# Tuning a minibinder against a thioredoxin family protein

The target is a thioredoxin family protein from unclassified Candidatus Bathyarchaeota.

Target sequence: MTDTYDIEELRRNSEPVSDYMSRVGGASSPFTRRLDEYALEKTAIQGLKRYVEDSVVIVFSAEWCPDCYRHVPVLSLISDATGLEVNVFGRLMRDAKNPKELWKIPPSPAEVKDFDVVRIPLIVVLNRDGAKIGEIVENPPEGQTLEEALRDILRKA

Starting binder: GRRERRRLRRAIRRFRRRMRREIRATGGRDIALIVRLFQEAYRLYDRFHASPDFDDEHLMMFFTIFILLDKALRRAIAAERARSGGGAAQ

A model of the two together, with the target as the first chain:
């Protein structure tokens, strides 16, 4: 029923996006290549800075997923540029035996069930009280950058 | 050092060869096998990544393994659905 989460528990069980990028990064890594090649849209970044103190972003990612290495490095850049807190649950793995309960097989994090993760990357925006105020599933809306989509979620909160 | 980096590289290659061999031997249809190999790959990755000798080449070898395992898993799921759906079709 409720979209309220325990932020401290989420922090304990996830890794900051900078640590995730260190773990999946490297000179030949598609995560690092995206990080190096992407240019943040500056107007969106300025808009985001107004709201970052009140928000925590939770991300579900898998190392085999092209959409994840397209978007997670951008979240790292956004976090670096704005101070937005971004925490990552990685190592998602498909549960092939139950198509209605994807991602439930270890090493997938247990939190995939709490957030009803279906498509990845899943980017969830929580306010400081742990209430969900928005999400981005797989890709930002067509025609928007990821930073623009996040700005719009945070602005409407 | 260099000796340990070579040892890690050889171990990752052995895993990749074994996983391909085992998947081939089952015609790519044994979902439980592919799941176990995927889980093993993640455990190996975590253990090797903790080594101070883990390098960019090792990382890319694992990313390749993960991509191949995901493709194999998706193919096996599709084949299973075709058998079940084909049996139910009238």
């Amino acid at each position: 029923m409720t979209d309220t989460y325990d932020i401290e528990e989420l922090r304990r069980n996830s890794e900051p996006v900078s640590d995730y990028m260190s773990r999946v990064g490297g000179a030949s890594s598609p995560f690092t290549r995206r990080l190096d090649e992407y240019a943040l849209e500056k107007t969106a970044i300025q808009g985001l800075k107004r709201y970052v103190e009140d928000s925590v972003v939770i991300v579900f990612s898998a190392e085999w997923c092209p959409d994840c290495y397209r978007h997670v490095p951008v979240l790292s850049l956004i976090s670096d540029a704005t101070g937005l807190e971004v925490n990552v649950f990685g190592r998602l793995m498909r549960d092939a035996k139950n198509p209605k309960e994807l991602w439930k097989i270890p090493p997938s994090p247990a939190e995939v069930k709490d957030f009803d993760v279906v498509r990845i990357p899943l980017i969830v925006v929580l306010n400081r009280d742990g209430a969900k105020i928005g999400e981005i599933v797989e890709n930002p809306p067509e025609g928007q950058t990821l930073e623009e989509a996040l700005r719009d979620i945070l602005r409407k909160a | 050092g260099r000796r340990e980096r070579r040892r890690l590289r050889r171990a990752i290659r052995r895993f990749r060869r074994r996983m391909r061999r085992e998947i081939r031997a089952t015609g790519g249809r044994d979902i439980a096998l592919i799941v176990r190999l995927f889980q093993e790959a993640y455990r190996l990755y975590d253990r090797f990544h903790a080594s101070p000798d883990f390098d960019d080449e090792h990382l890319m070898m694992f990313f390749t393994i993960f991509i191949l395992l995901d493709k194999a898993l998706r193919r096996a799921i599709a084949a299973e659905r075709a058998r079940s759906g084909g049996g139910a079709a009238q």

All structures and binding effects described here are predicted, and none have been measured.

## 1. Binder position 70

How does predicted affinity respond to D70→N? It falls.

In the binder's third helix, D70 rests against target W64 and forms a salt bridge with target R94. Asparagine has a similar size but no charge, and the variant cannot be placed reliably on the target. The starting design may depend on that charge pairing, and it remains the current lead.

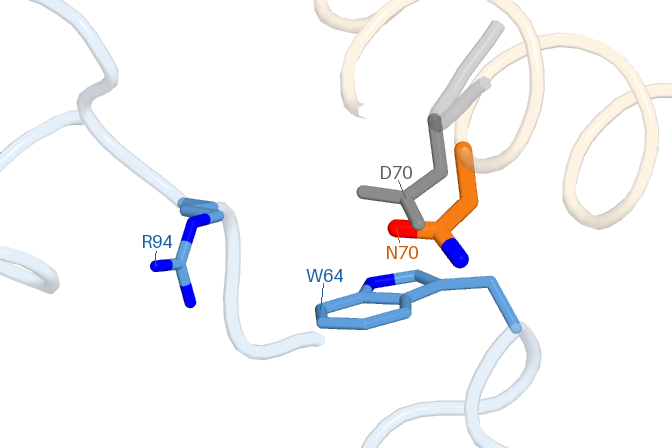
D70→N beside target W64 and R94, with the old side chain in gray, the new one in orange and target residues in blue. Throughout, dashed lines are the polar contacts of just the one model drawn; the discussion ignores those that don't recur across predictions.

## 2. Binder position 70

Would D70→W strengthen or weaken the binder's grip? Weaken it, the prediction says.

Tryptophan might seem a natural partner for target W64, but it is much bulkier than aspartate and cannot form a salt bridge with R94. Its binding geometry is uncertain, so crowding and lost charge are only possible explanations. D70 stays.

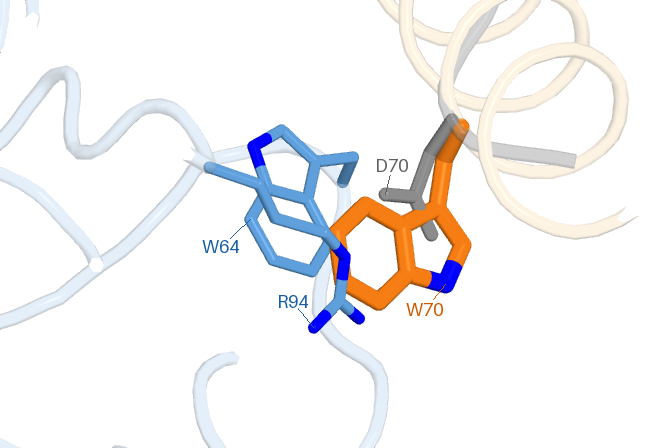
D70→W laid onto the earlier design's pose, with target W64 and R94.

## 3. Binder position 70

Does D70→V help the binder hold its target? No, predicted binding is far worse.

Valine offers target R94 neither a charge nor a hydrogen bond, and its branched shape is less suited to a helix. Again, no dependable arrangement emerges. Every replacement so far removes the acid, which suggests that the starting design needs it. The current lead is unchanged.

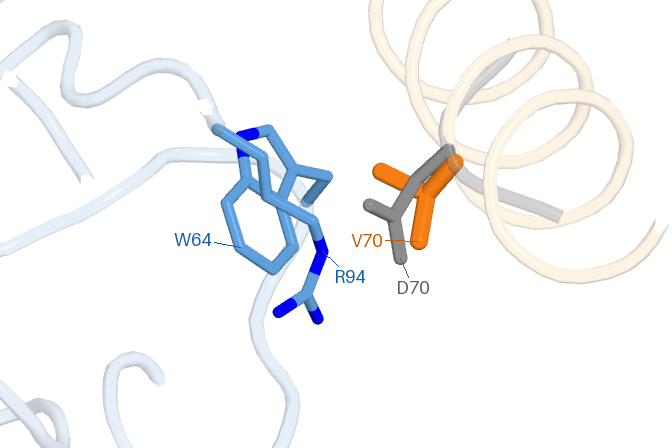
D70→V overlaid on the earlier design's pose, near target W64 and R94.

## 4. Binder positions 32, 45 and 67

Is A32→D/Y45→W/I67→Q an upgrade? Yes, a predicted upgrade.

In the binder's second helix, A32 has no lasting contact, whereas D32 forms a salt bridge with target K97. Y45 hydrogen-bonds to the backbone of target R23, and its replacement W45 lies against V24 instead. In the third helix, I67 leans on target W64, while Q67 hydrogen-bonds to Y69.

The new pairings all make chemical sense, but they arrive together, so none can take the credit alone. This candidate becomes the current lead.

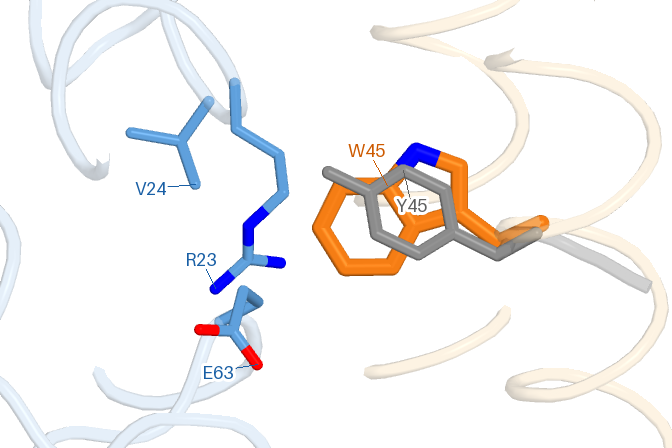
Y45→W, shown with target R23, V24 and E63.

## 5. Binder position 70

If D70→N were made in the current lead, would binding suffer? No, it is predicted to improve.

N70 keeps the contact with target W64 and gives up the salt bridge to R94. Binder Q67 gains a hydrogen bond to the W64 backbone, while binder M60 and R74 stop resting on target P30 and R94, respectively.

The same change hurts the starting design, so its effect depends on the rest of the binder. Perhaps the changes in candidate 4 secure the interface enough to make this charge dispensable. N70 is carried forward.

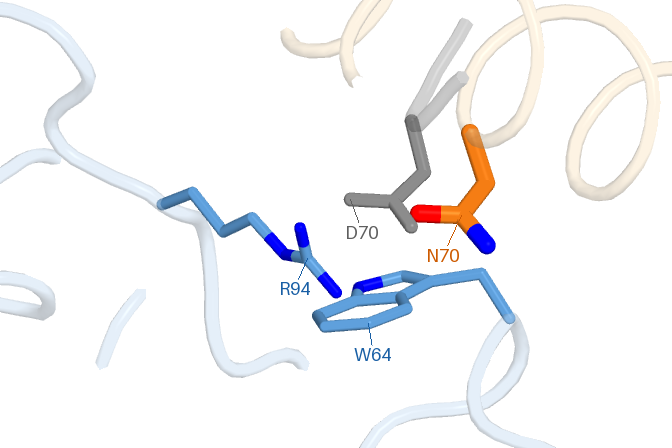
D70→N next to target W64 and R94.

## 6. Binder position 59

What does L59→I do to predicted affinity? It lowers it.

L59, in the binder's third helix, sits against G25 in a target loop. Isoleucine only grazes G25 and G26. Glycine has no side chain to meet a partner halfway, so isoleucine, which branches closer to its own backbone, probably fits this surface less well. The current lead keeps L59.

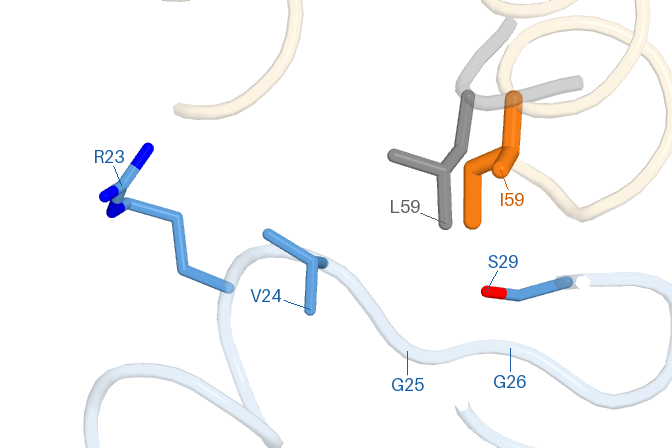
L59→I with target R23, V24, G25, G26 and S29.

## 7. Binder positions 77 and 81

Would I77→M/R81→D leave the binder better or worse off? Better, according to the prediction.

Late in the third helix, I77 touches only target A96, while the longer, more flexible methionine reaches both A96 and R94. Binder position 81 has no persistent contact as either arginine or aspartate, although the acid may temper the positive charge facing the target's R94 and K97. Their contributions cannot be separated, and both changes join the current lead.

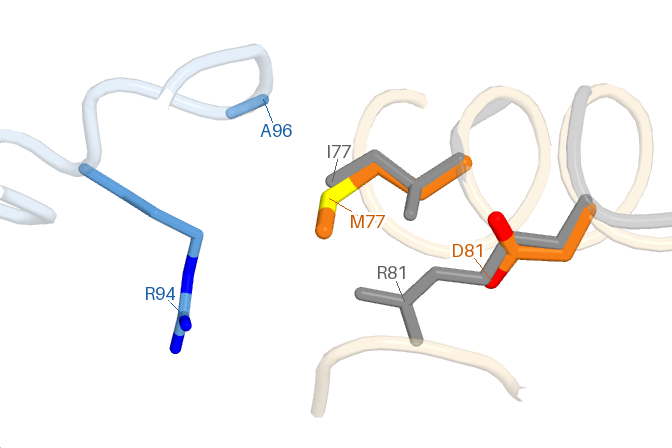
I77→M/R81→D, with target R94 and A96.

## 8. Binder position 62

Does F62→L make the binder bind better? Yes, predicted binding goes up.

Neither residue at this third-helix position makes steady contact with the target, so any effect is presumably indirect. Binder Y42 trades its hydrogen bond to target E63 for bonds to W64 and the L92 backbone, and also settles against L92. Binder F63 leaves target E63, and binder R74 no longer sits near the like-charged target R94.

A smaller side chain may let the helices seat differently. The candidate becomes the current lead.

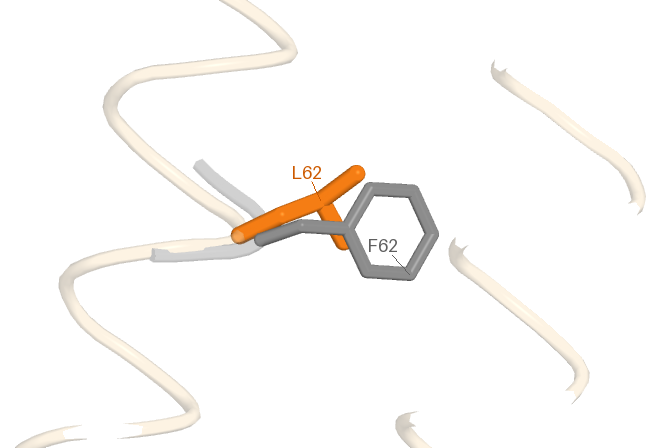
F62→L, with no target residue close enough to be drawn.

## 9. Binder position 31

Is I31→K an upgrade? No, it is predicted to be a large downgrade.

I31, in the binder's second helix, lies against target K97. Lysine instead touches A96 and hydrogen-bonds to its backbone. Binder L59 picks up target S29, but binder R74 moves back near target R94.

The new hydrogen bond apparently cannot make up for replacing a hydrophobic contact with a positive charge beside an already positive loop. I31 is retained.

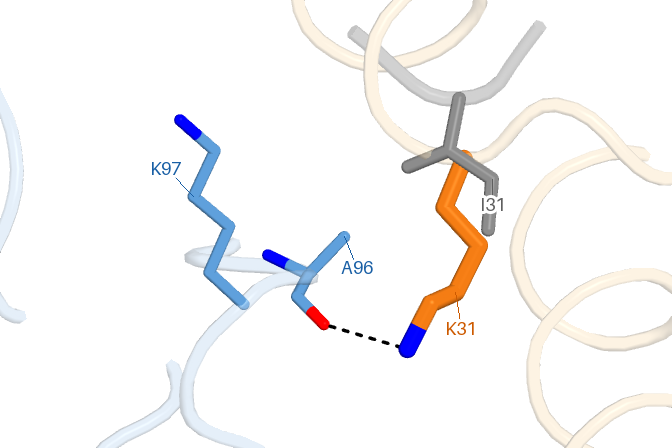
I31→K beside target A96 and K97.

## 10. Binder position 59

Would binding suffer with L59→F? Yes, severely, in the prediction.

L59 now rests on target G26, whereas phenylalanine contacts V24 and S29. Binder M60 regains target P30, but binder F63 loses S29 and F31, and binder F66 loses E63. The larger ring seems to unsettle its neighbors along the helix. Together with the isoleucine result, this suggests that shape matters here beyond hydrophobicity alone. L59 stays.

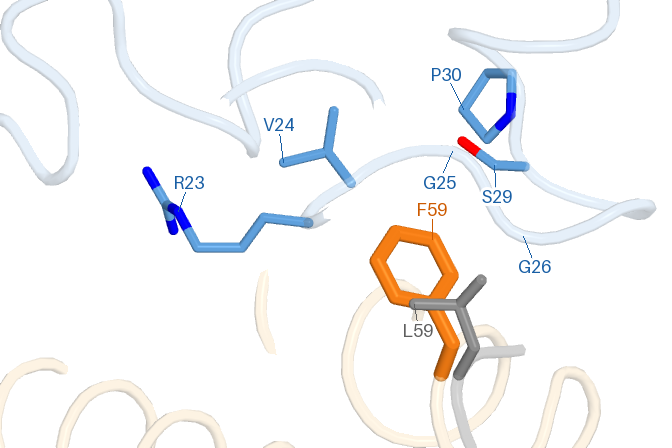
L59→F among target R23, V24, G25, G26, S29 and P30.

## 11. Binder position 42

How does Y42→R affect predicted affinity? It drops sharply.

From the second helix, Y42 nestles among target W64, R91, L92, M93 and P107, hydrogen-bonding to W64 and the L92 backbone. With arginine, the binder's placement becomes uncertain. Losing the ring and hydroxyl while bringing a positive charge near R91 is a plausible cause. The current lead keeps Y42.

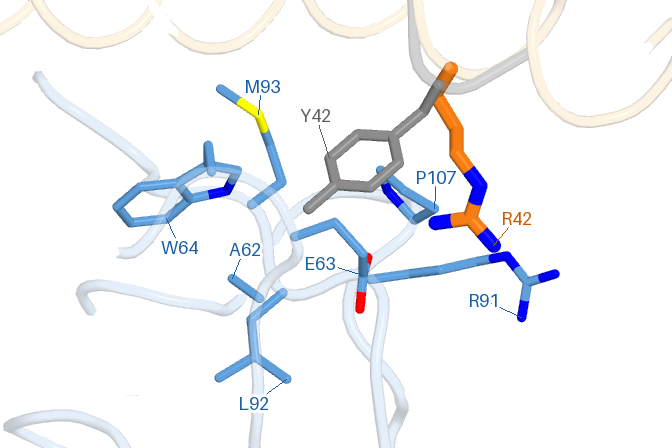
Y42→R laid onto the earlier design's pose, with target A62, E63, W64, R91, L92, M93 and P107.

## 12. Binder position 77

With M77→K, would the binder hold the target more tightly or less? Much less tightly, as modelled.

Methionine covers target R94 and A96, while lysine merely brushes A96. Binder Y42 regains its bond to target E63 but loses its packing against L92. Binder D56 loses a hydrogen bond to target S28, and binder F63 leaves Y69. Both methionine and lysine are long and flexible, so repulsion between lysine and target R94 is a likely explanation. M77 remains.

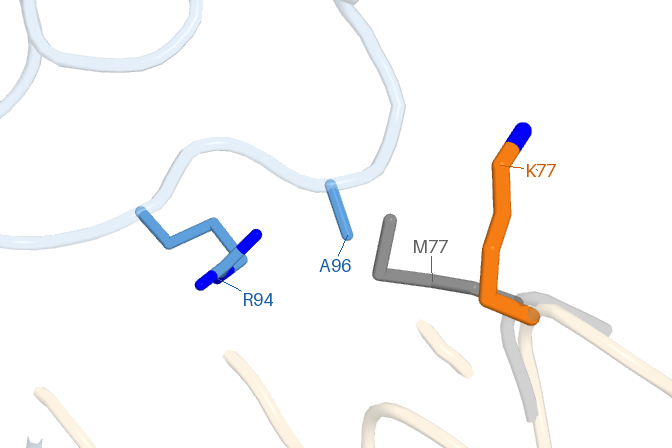
M77→K near target R94 and A96.

## 13. Binder position 66

Does F66→L improve binding? No, the candidate is predicted to bind worse.

F66, in the third helix, presses against target E63 and W64, which the smaller leucine hardly reaches. Binder F63 picks up target V24 and E63. Binder Y42 switches its hydrogen bonding back to E63, losing its bond to W64 and its hold on L92. The broad ring probably both fills this space and supports Y42's position. F66 is kept.

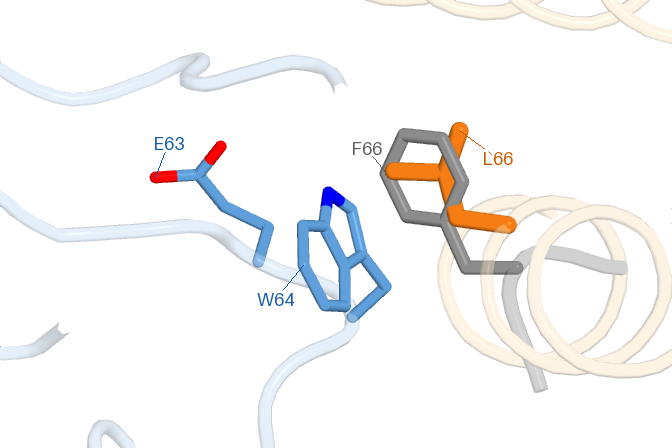
F66→L beside target E63 and W64.

## 14. Binder position 56

Is D56→K an upgrade? No, the prediction is a steep downgrade.

Near the start of the third helix, D56 sits against target A27 and S28, hydrogen-bonding to both backbones and to the S28 side chain. Lysine is longer and cannot accept hydrogen bonds as a carboxylate does. No trustworthy complex emerges, perhaps because this anchor is gone. The current lead keeps D56.

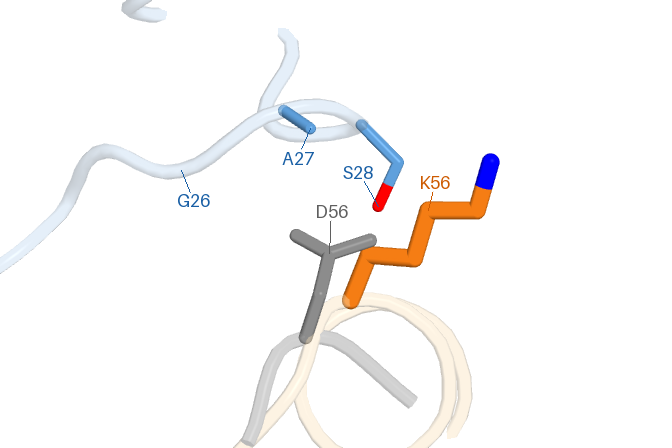
D56→K overlaid on the earlier design's pose, with target G26, A27 and S28.

## 15. Binder position 56

If D56→T were made, would binding suffer? Yes, it is expected to suffer greatly.

Threonine is small and polar, but its single hydroxyl is unlikely to reproduce aspartate's bonds to target A27 and S28. This variant also lacks a reliable placement. Taken with the lysine result, that points to a need for the carboxylate itself. D56 stays.

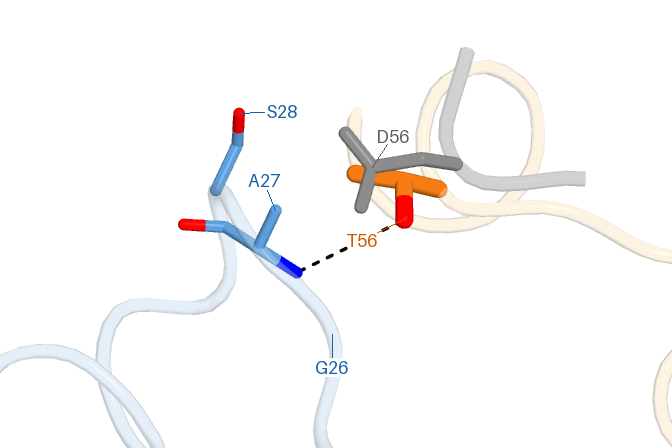
D56→T laid onto the earlier design's pose, near target G26, A27 and S28.

## What the predictions favor

The best design is candidate 8, which carries A32→D/Y45→W/F62→L/I67→Q/D70→N/I77→M/R81→D. Its interface is modelled with confidence, and it is predicted to bind far better than the starting design.

Final binder: GRRERRRLRRAIRRFRRRMRREIRATGGRDIDLIVRLFQEAYRLWDRFHASPDFDDEHLMMLFTIFQLLNKALRRAMAAEDARSGGGAAQ

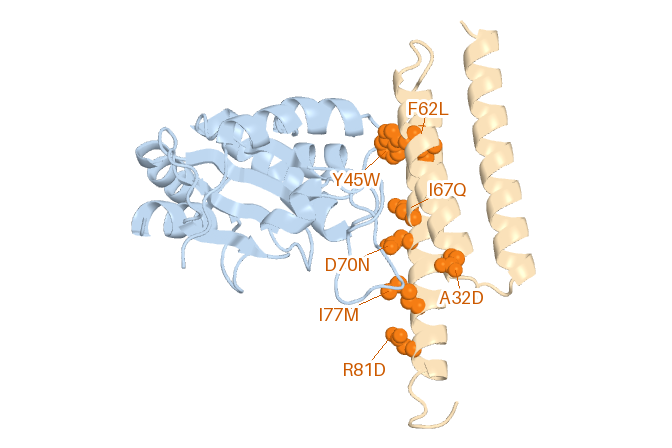
The whole final complex, with the target in pale blue, the binder in pale orange and side chains that differ from the start as orange spheres.

At the center, the predictions favor aromatic binder residues around target W64: F38, F66 and Y42, whose hydroxyl also makes hydrogen bonds. Binder V35 and Q39 cover target M93, and binder D46 pairs with target R91.

Along the target's R23 to F31 stretch, they favor binder D56 as a hydrogen-bonding anchor and leucine at 59, with H49, M60 and F63 adding contacts. Against the positive target loop from R94 to K97, they favor hydrophobic binder residues at 31, 73 and 77, alongside acidic D32.

Binder position 70 depends on context. Aspartate is preferred in the starting design, but asparagine is preferred later and hydrogen-bonds to target R94 in the final model. Leucine is favored over phenylalanine at binder position 62, despite making no steady contact. Binder W45, Q67 and D81 also lack steady contacts in the final model, and their individual value is unknown.

The predictions argue against positive charges at binder positions 31, 42, 56 and 77, threonine at 56, isoleucine or phenylalanine at 59, and leucine in place of the ring at 66. In the starting design, they also disfavor valine and tryptophan at 70.